A nanobody against a Photobacterium SPOR domain-containing protein

The target was a SPOR domain-containing protein from Photobacterium, possibly a single domain of it: MVESREPQKASYEFAAAPETGFTVQVLGLSQNNGFAPYVAKLPGQQPVWINQKTYREKPWYTLLYGHFKTVEEAQAAIQQLPGDIQSFGPFVRSLAKIHQSPEPKLTKVN

The starting binder was a nanobody of 123 residues: QVQLVESGGGLVQAGGSLRLSCAASGRTSDDFVTAWFRQAPGKEREFVAAVNSEGFTNYADSVKGRFTISRDNAKNTVFLQMNSLKPEDTAVYYCAARHDDFQSPRWDGYPYWGQGTQVTVSS

Predicted structure:
């Protein structure tokens, strides 16, 4: 029988990011253990997720910053990012499109 | 496979404008980011601008307010409108593409590249 799950992280695995609105896709990594220095550079006050997907039978992880109601707010948020983060080519993405991928696995990091 | 062909480069005076085009063939732009990079002699390739499959854009600080990237999905073409050109913008400009979902932090994360078009800005 499945025992009790670990508390805070497990509750966020399936508390999906909202399915509407916009986020900023900051960068992707092939491993989930490299995001800490980038998360540390993100402005506070916004939720942060890591989206795990499968690419050619291997995991791929993307860092998502923020939940915004409009494209304009999300674009303005990109302009507030540090220059080295902006050099990664962060983008607005609609949360609807992110959820179109089969089985997105979004984990809130903050 | 995706094939990319750039056009529109040339010689222009400082303060002038050029419009670059990147025509794509093969698999579509439905899930692709198209980006422009540039490389000046003796320097590494640097990011200029990109547009993703949903039409959202991003720009390097050095070109914000001067360059505009756009796409015409009907023609499978991405444009870079370059205004207020400076001698420092002189470079070979490359069009590159990658999937939306598989963003990498560097230019070497783009699997598809055009052959480049020269832009020269005279003083």
């Amino acid at each position: 029988m499945v025992e009790s799950r670990e508390p805070q992280k497990a509750s966020y695995e399936f508390a999906a990011a909202p399915e509407t609105g916009f986020t900023v896709q900051v960068l992707g990594l092939s491993q989930n253990n490299g995001f800490a220095p980038y998360v540390a550079k993100l402005p506070g006050q916004q939720p942060v997720w890591i989206n795990q997907k499968t690419y050619r039978e291997k995991p791929w992880y993307t860092l998502l910053y923020g939940h915004f109601k409009t494209v304009e707010e999300a674009q303005a948020a990109i302009q507030q990012l540090p220059g080295d983060i902006q050099s990664f080519g962060p983008f607005v993405r609609s949360l609807a499109k992110i959820h179109q991928s089969p089985e997105p696995k979004l984990t809130k990091v903050n | 496979q995706v094939q990319l062909v750039e056009s529109g480069g040339g010689l222009v005076q400082a303060g002038g404008s050029l419009r670059l085009s990147c025509a794509a063939s093969g698999r579509t732009s439905d899930d692709f980011v198209t980006a422009w990079f540039r490389q000046a002699p003796g320097k590494e390739r640097e990011f200029v601008a990109a547009v993703n499959s949903e039409g959202f854009t991003n720009y390097a600080d050095s070109v914000k307010g001067r360059f505009t990237i756009s796409r015409d999905n009907a023609k499978n073409t991405v444009f870079l409108q370059m205004n207020s050109l400076k001698p420092e913008d002189t470079a070979v400009y490359y069009c590159a593409a990658r999937h939306d979902d598989f963003q990498s932090p560097r230019w070497d994360g783009y699997p598809y590249w055009g052959q480049g078009t020269q832009v020269t800005v005279s003083s």

Residues are numbered sequentially along each chain, without an antibody scheme. Nothing here was measured; all structures and outcomes are computed predictions.

The site lay largely on the target's strands. Binder residues Val33, Ala50, Asn52 and Asn58 gathered around target Phe91, while the binder's Phe56 rested on Phe22, Val71, Val92 and Arg93. From the CDR3 loop, Asp101 formed salt bridges with target Lys53 and Arg93, and Gln103 hydrogen-bonded to Gln25 and nearby target backbone. Each candidate was made from the working design, meaning the best binder up to that point.

Val51Ala, Asn52Gly and Ser53Pro yielded a binder predicted to grip the target far less firmly than the starting design. In CDR2, Val51 had only grazed target Phe91, but Asn52 had lain against that ring and hydrogen-bonded to the Val92 backbone, and Ser53 had bonded to Lys97. No reliable pose emerged. Glycine and proline lack polar side chains and may also have reshaped the loop.

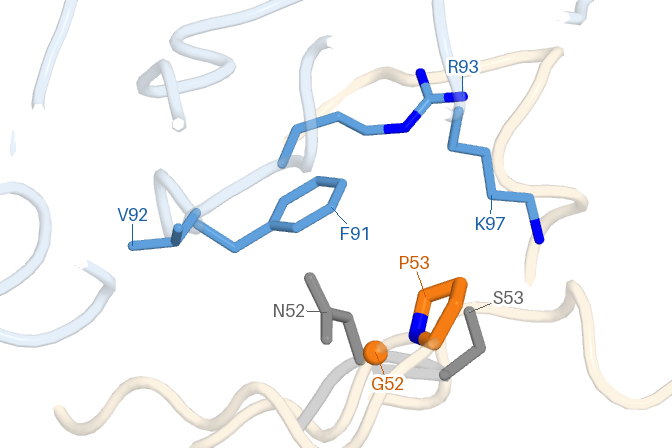
Asn52Gly and Ser53Pro, with old side chains gray, new ones orange, and target Phe91, Val92, Arg93 and Lys97 blue. Each close-up shows one of several predicted models, with close polar atoms joined by dashes; some don't hold up in repeat predictions, and the text doesn't count them.

Following Arg106Glu, the binder was predicted to bind more strongly. The CDR3 arginine had made no lasting contact, whereas glutamate settled against target Leu29 and Ser30, hydrogen-bonding to the serine's side chain and backbone. A carboxylate readily accepts such bonds, which probably explained the gain. This candidate became the working design.

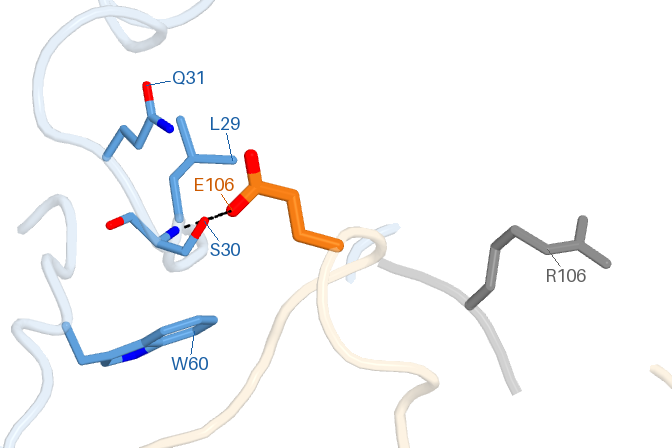
Arg106Glu near target Leu29, Ser30 and Gln31, with the old binder laid onto the new pose.

Binding was modelled for Arg98Tyr with Pro105Arg, which together helped. In CDR3, Arg98 had merely brushed target Phe91, while Tyr98 lay against Arg56. Arg105 extended the proline's contact with target Phe88 to Ser87 and Gly89. Either swap could have improved the fit, and both were carried forward.

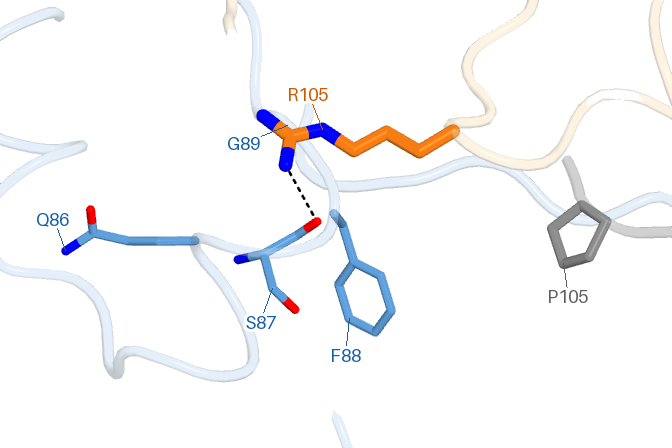
Pro105Arg beside target Ser87, Phe88 and Gly89, with the old binder laid onto the new pose.

Introduced into the working design, Gln103Asn compromised the predicted affinity. The shorter amide still reached the backbone of target Gln25, Val26 and Gly89, but lost the hydrogen bond to the Gln25 side chain. Binder Asp101 also parted from target Tyr55. The missing bond to Gln25 may have mattered in this setting, and the candidate was set aside.

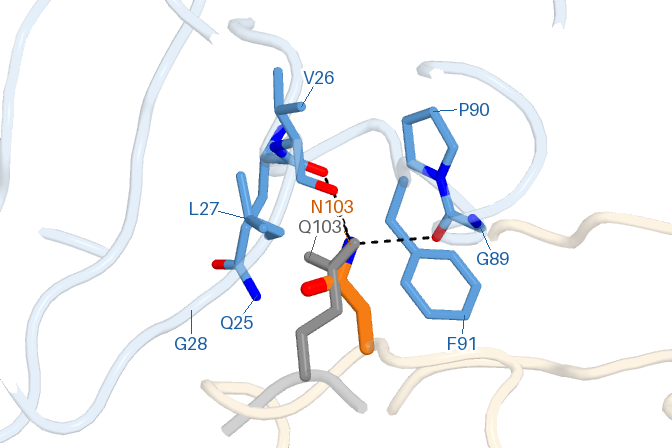
Gln103Asn among target Gln25, Val26, Gly89 and Phe91.

For Asn52Ser, Phe56Leu and Phe102Tyr, computed binding was much lower, and the binder could not be placed with confidence. Asn52 had engaged target Phe91 and Val92, Phe56 had covered the hydrophobic patch of Phe22, Val71 and Val92, and Phe102 had leaned on Trp60. The smaller CDR2 side chains may have left gaps, though the tyrosine's effect could not be separated.

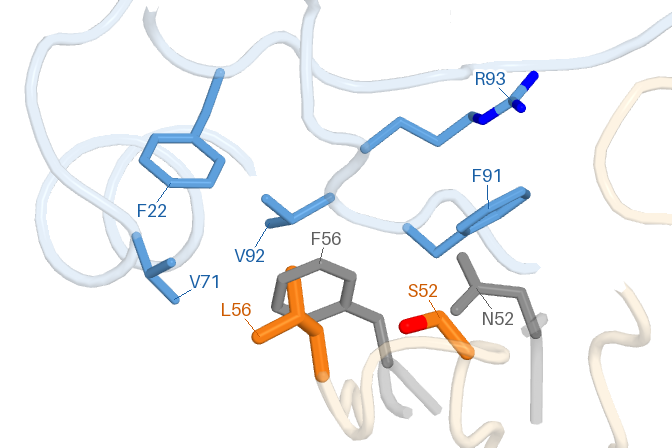
Phe56Leu and Asn52Ser near target Phe22, Val71, Phe91 and Val92.

The predicted outcome of Ser53His, Glu54Asp and Arg105Asn was a large loss. Ser53 by then only skimmed target Lys97, but Glu54 had hydrogen-bonded to Ser94, and Arg105 had stretched along Ser87 to Gly89. Shorter side chains at 54 and 105 might have fallen out of reach, although there was no dependable pose to confirm it.

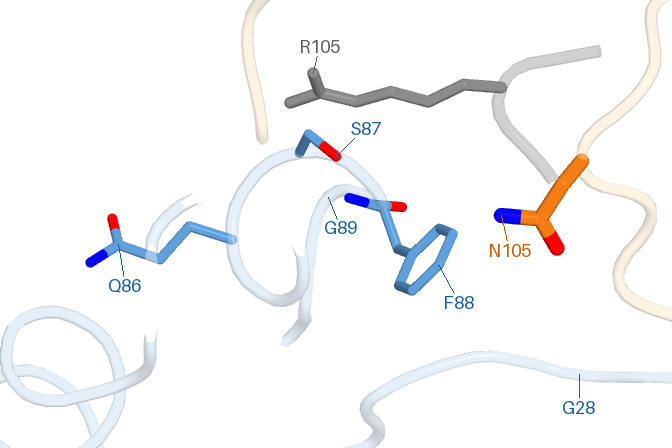
Arg105Asn near target Ser87, Phe88 and Gly89, with the variant laid onto the earlier pose.

Asn58Phe, Asp100Ala and Gln103Thr produced a candidate expected to hold the target far less firmly than the working design. Asn58 and Gln103 had bonded to target backbone, both at Gly89, and the Asp100 backbone had bonded to target Gln25 and Arg93. The new pose was uncertain, but neither phenylalanine nor the short, branched threonine seemed likely to replace an amide there.

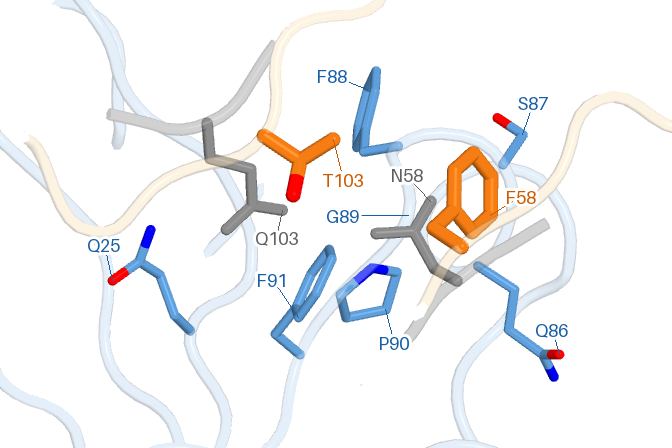
Gln103Thr and Asn58Phe around target Gln25, Phe88, Gly89 and Phe91.

After Glu54Asp and His99Ile, modelled binding was much weaker, with no trustworthy pose. Glu54 had bonded to target Ser94 and lain along Lys97, and His99 had rested on Tyr55. Aspartate keeps the charge with less reach, and isoleucine offers no flat ring, so either could have been responsible.

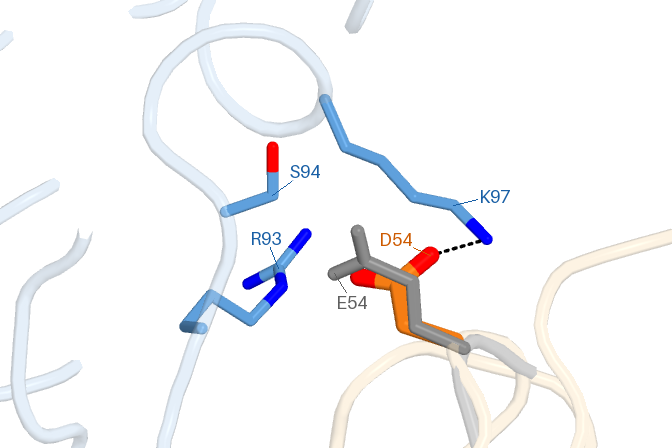
Glu54Asp beside target Arg93, Ser94 and Lys97.

Asp100Tyr and Pro111Thr were evaluated together and badly hurt predicted binding. In place of the Asp100 backbone bonds to target Gln25 and Arg93, Tyr100 pressed against Lys53, Tyr55 and Trp60 and bonded to the Thr54 backbone. Thr111 lost the proline's faint contact with target Arg56. The pose shifted, and binder Asp31 lost its salt bridge to target Lys97. The new packing apparently did not repay these losses.

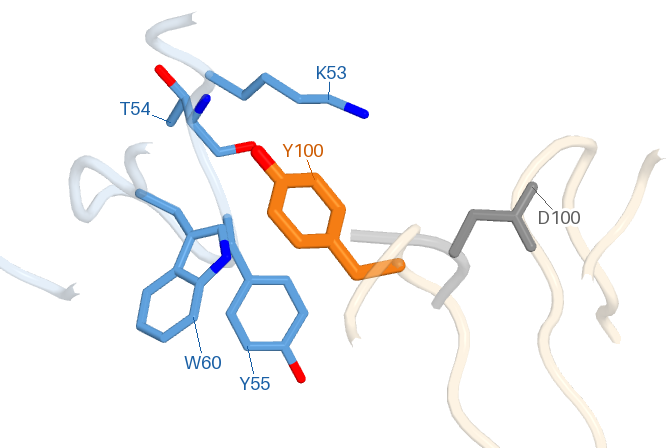
Asp100Tyr among target Lys53, Thr54, Tyr55 and Trp60, with the old binder laid onto the new pose.

Placed in the binder, Ala50Gly, Phe56Arg and Phe102Tyr severely reduced the computed affinity and left the pose unresolved. Glycine removed the methyl group that had met target Phe91, arginine brought charge to the hydrophobic patch around Val71, and tyrosine added a hydroxyl to the ring that had touched Trp60. Any of these could have spoiled nonpolar packing.

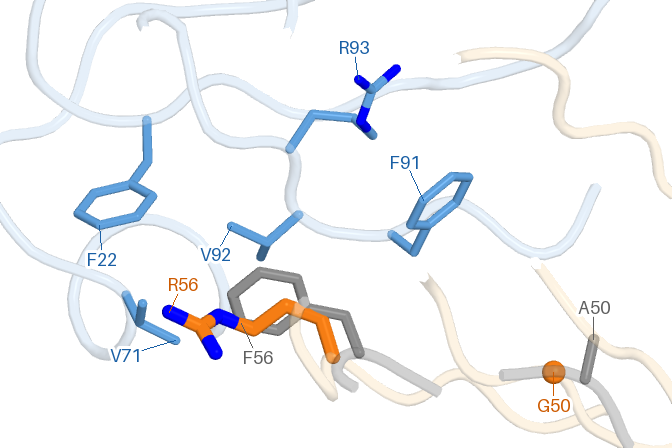
Phe56Arg and Ala50Gly near target Phe22, Val71, Phe91 and Val92.

For Tyr112Pro, predicted binding was far lower. The tyrosine had scarcely reached target Arg56 and proline made no stable contact, so direct interactions explained little. Proline restricts the backbone and may have distorted CDR3; consistent with that, binder Arg105 withdrew from target Phe88 and Gly89.

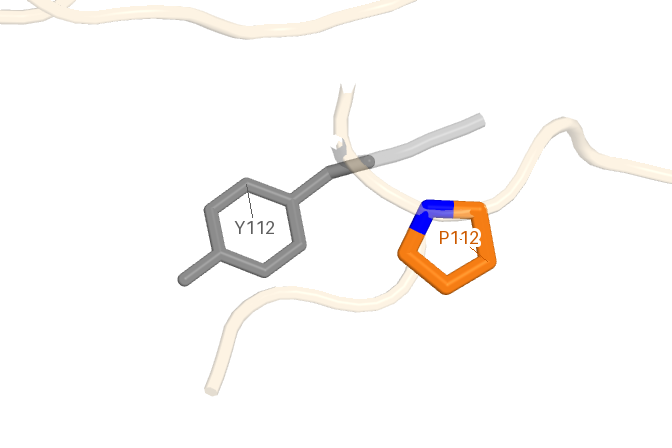
Tyr112Pro, with the old binder laid onto the new pose and no target residue near enough to draw.

The result of Val51Ile, Asp101Thr and Tyr112Lys was a steep loss in modelled engagement. Positions 51 and 112 had little or no contact before or after. Asp101, however, had paired with target Lys53 and Arg93 and bonded to Tyr55, whereas neutral Thr101 simply rested on Trp60 and Thr62. Losing the charge between these basic residues was a plausible cause, though not an isolated one.

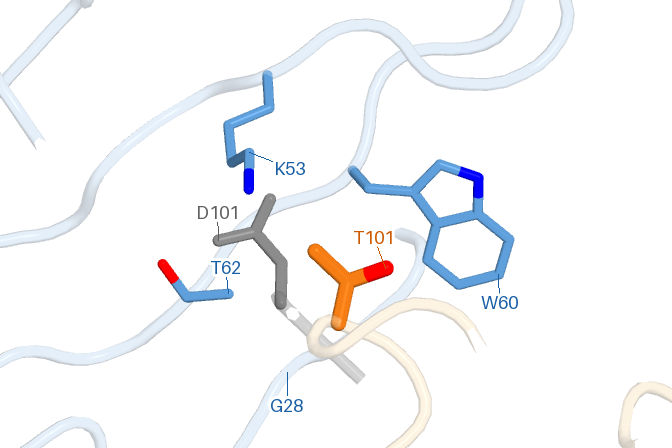
Asp101Thr near target Lys53, Trp60 and Thr62, with the old binder laid onto the new pose.

Asp100Pro with Gln103Tyr gave a binder predicted to grip far less firmly, and no convincing pose was found. Asp100 had bonded through its backbone to target Gln25 and Arg93, and Gln103 had bonded to Gln25, Val26 and Gly89. Proline lacks a backbone amide hydrogen and tyrosine is much bulkier than glutamine, so both could have disrupted this network.

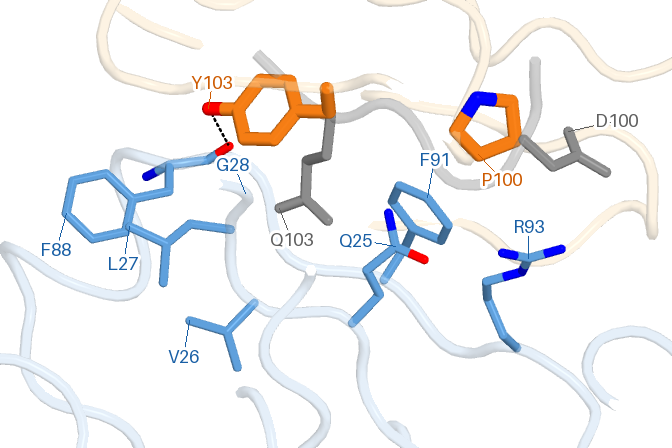
Gln103Tyr and Asp100Pro near target Gln25, Val26, Phe91 and Arg93.

Following Arg105Ser, the candidate was expected to bind much more weakly. Serine kept the contact with target Phe88, touched Leu27 and hydrogen-bonded to the Gly28 backbone, but gave up Ser87 and Gly89. Binder Asn58 also left target Phe91, and His99 left Tyr55. The long arginine seemed to support a better overall fit than the new hydrogen bonds did.

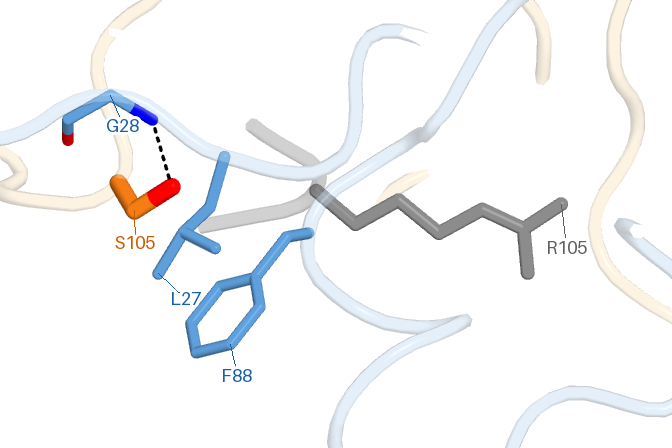
Arg105Ser beside target Leu27, Gly28 and Phe88, with the old binder laid onto the new pose.

Binding was computed for Thr34Val, Gln103Asn and Gly109Tyr, which jointly helped. Positions 34 and 109 had no persistent target contact before or after. Asn103 this time kept the hydrogen bond to the side chain of target Gln25, and also bonded to the backbone of Val26, Phe88 and Gly89. Since Gln103Asn alone had been unfavorable, one or both companions may have adjusted the loop to suit it. This candidate became the working design.

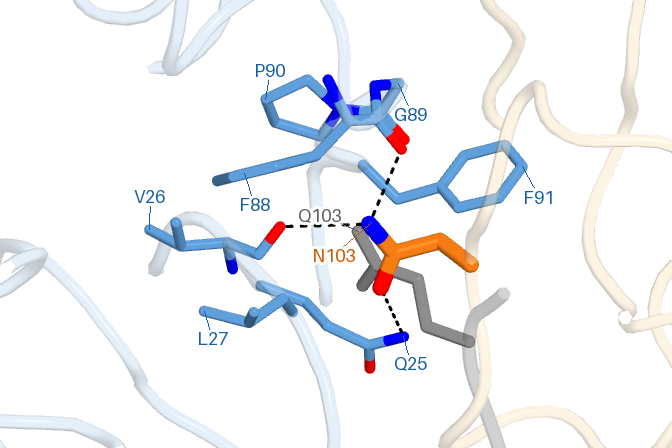
Gln103Asn among target Gln25, Val26, Phe88, Gly89 and Phe91.

Introduced into that design, Tyr98Arg, Asn103Gln and Arg105Gly greatly compromised the predicted affinity. Gln103 preserved the asparagine's hydrogen bonds, but Arg98 abandoned the tyrosine's contact with target Tyr55, and Gly105 no longer reached Ser87 or Gly89. Lost packing was the likelier explanation, although the swaps were not tested apart.

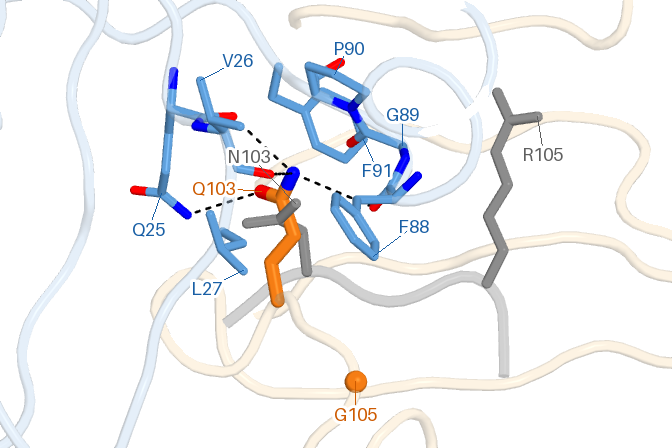
Asn103Gln and Arg105Gly near target Gln25, Leu27, Phe88 and Gly89.

For Glu54Asp, Phe56Ile and Asp101Glu, modelled binding was much lower. The pose moved, and Asp54 paired with target Lys97 while losing the glutamate's bonds to Arg93 and Ser94. Ile56 only grazed the patch that phenylalanine had covered, and Glu101 lost the salt bridges to target Lys53 and Arg93. Conserving charge and hydrophobicity was apparently insufficient when length and shape changed.

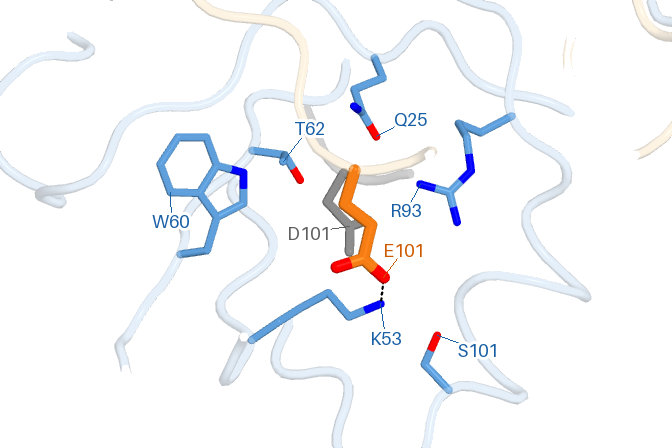
Asp101Glu near target Lys53, Trp60, Thr62 and Arg93.

The computed outcome of Phe56Trp, Asp101His and Phe102Thr was a heavy loss, without a credible pose. Tryptophan may have been too large for the target patch around Val92, histidine lacked the negative charge that had met Lys53 and Arg93, and threonine removed the ring that had rested on Trp60. The working design was retained.

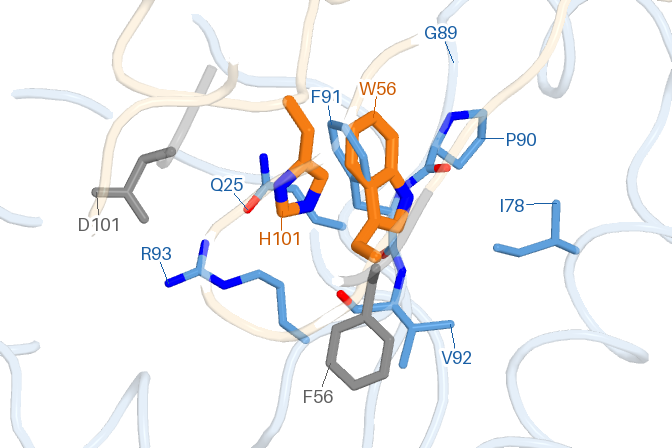
Phe56Trp and Asp101His near target Gln25, Phe91, Val92 and Arg93, with the variant laid onto the earlier pose.

The best design overall carried Thr34Val, Arg98Tyr, Gln103Asn, Pro105Arg, Arg106Glu and Gly109Tyr. It had a confidently modelled interface and was predicted to bind far better than the start, although the early contacts of Glu106 were no longer evident.

Its sequence was: QVQLVESGGGLVQAGGSLRLSCAASGRTSDDFVVAWFRQAPGKEREFVAAVNSEGFTNYADSVKGRFTISRDNAKNTVFLQMNSLKPEDTAVYYCAAYHDDFNSREWDYYPYWGQGTQVTVSS

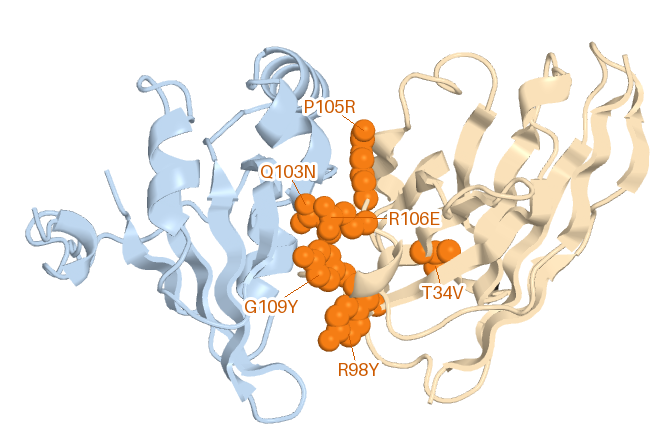
The final complex, with the target pale blue, the binder pale orange, and side chains that differ from the start as orange spheres.

The predictions favored a binder whose Val33, Ala50 and Asn52 surrounded target Phe91, with phenylalanine at 56 on the Phe22, Val71 and Val92 patch. They favored acids facing the target's basic residues: Asp31 at Lys97, the longer Glu54 at Arg93 and neighboring Ser94, and the shorter Asp101 between Lys53 and Arg93. In CDR3, they favored rings at 98, 99 and 102 against target Tyr55 and Trp60, an undisturbed backbone at Asp100, arginine at 105 and glutamate at 106. Position 103 suited an amide able to bond to target Gln25 and exposed backbone, with asparagine favored only alongside Val34 and Tyr109.

Many of these preferences rested on grouped swaps and remained inferences. On that evidence, the changes to avoid were new prolines in the binding loops, replacement of Phe56, shortening of Arg105, and resizing or neutralizing the interface acids, however conservative the swap appeared.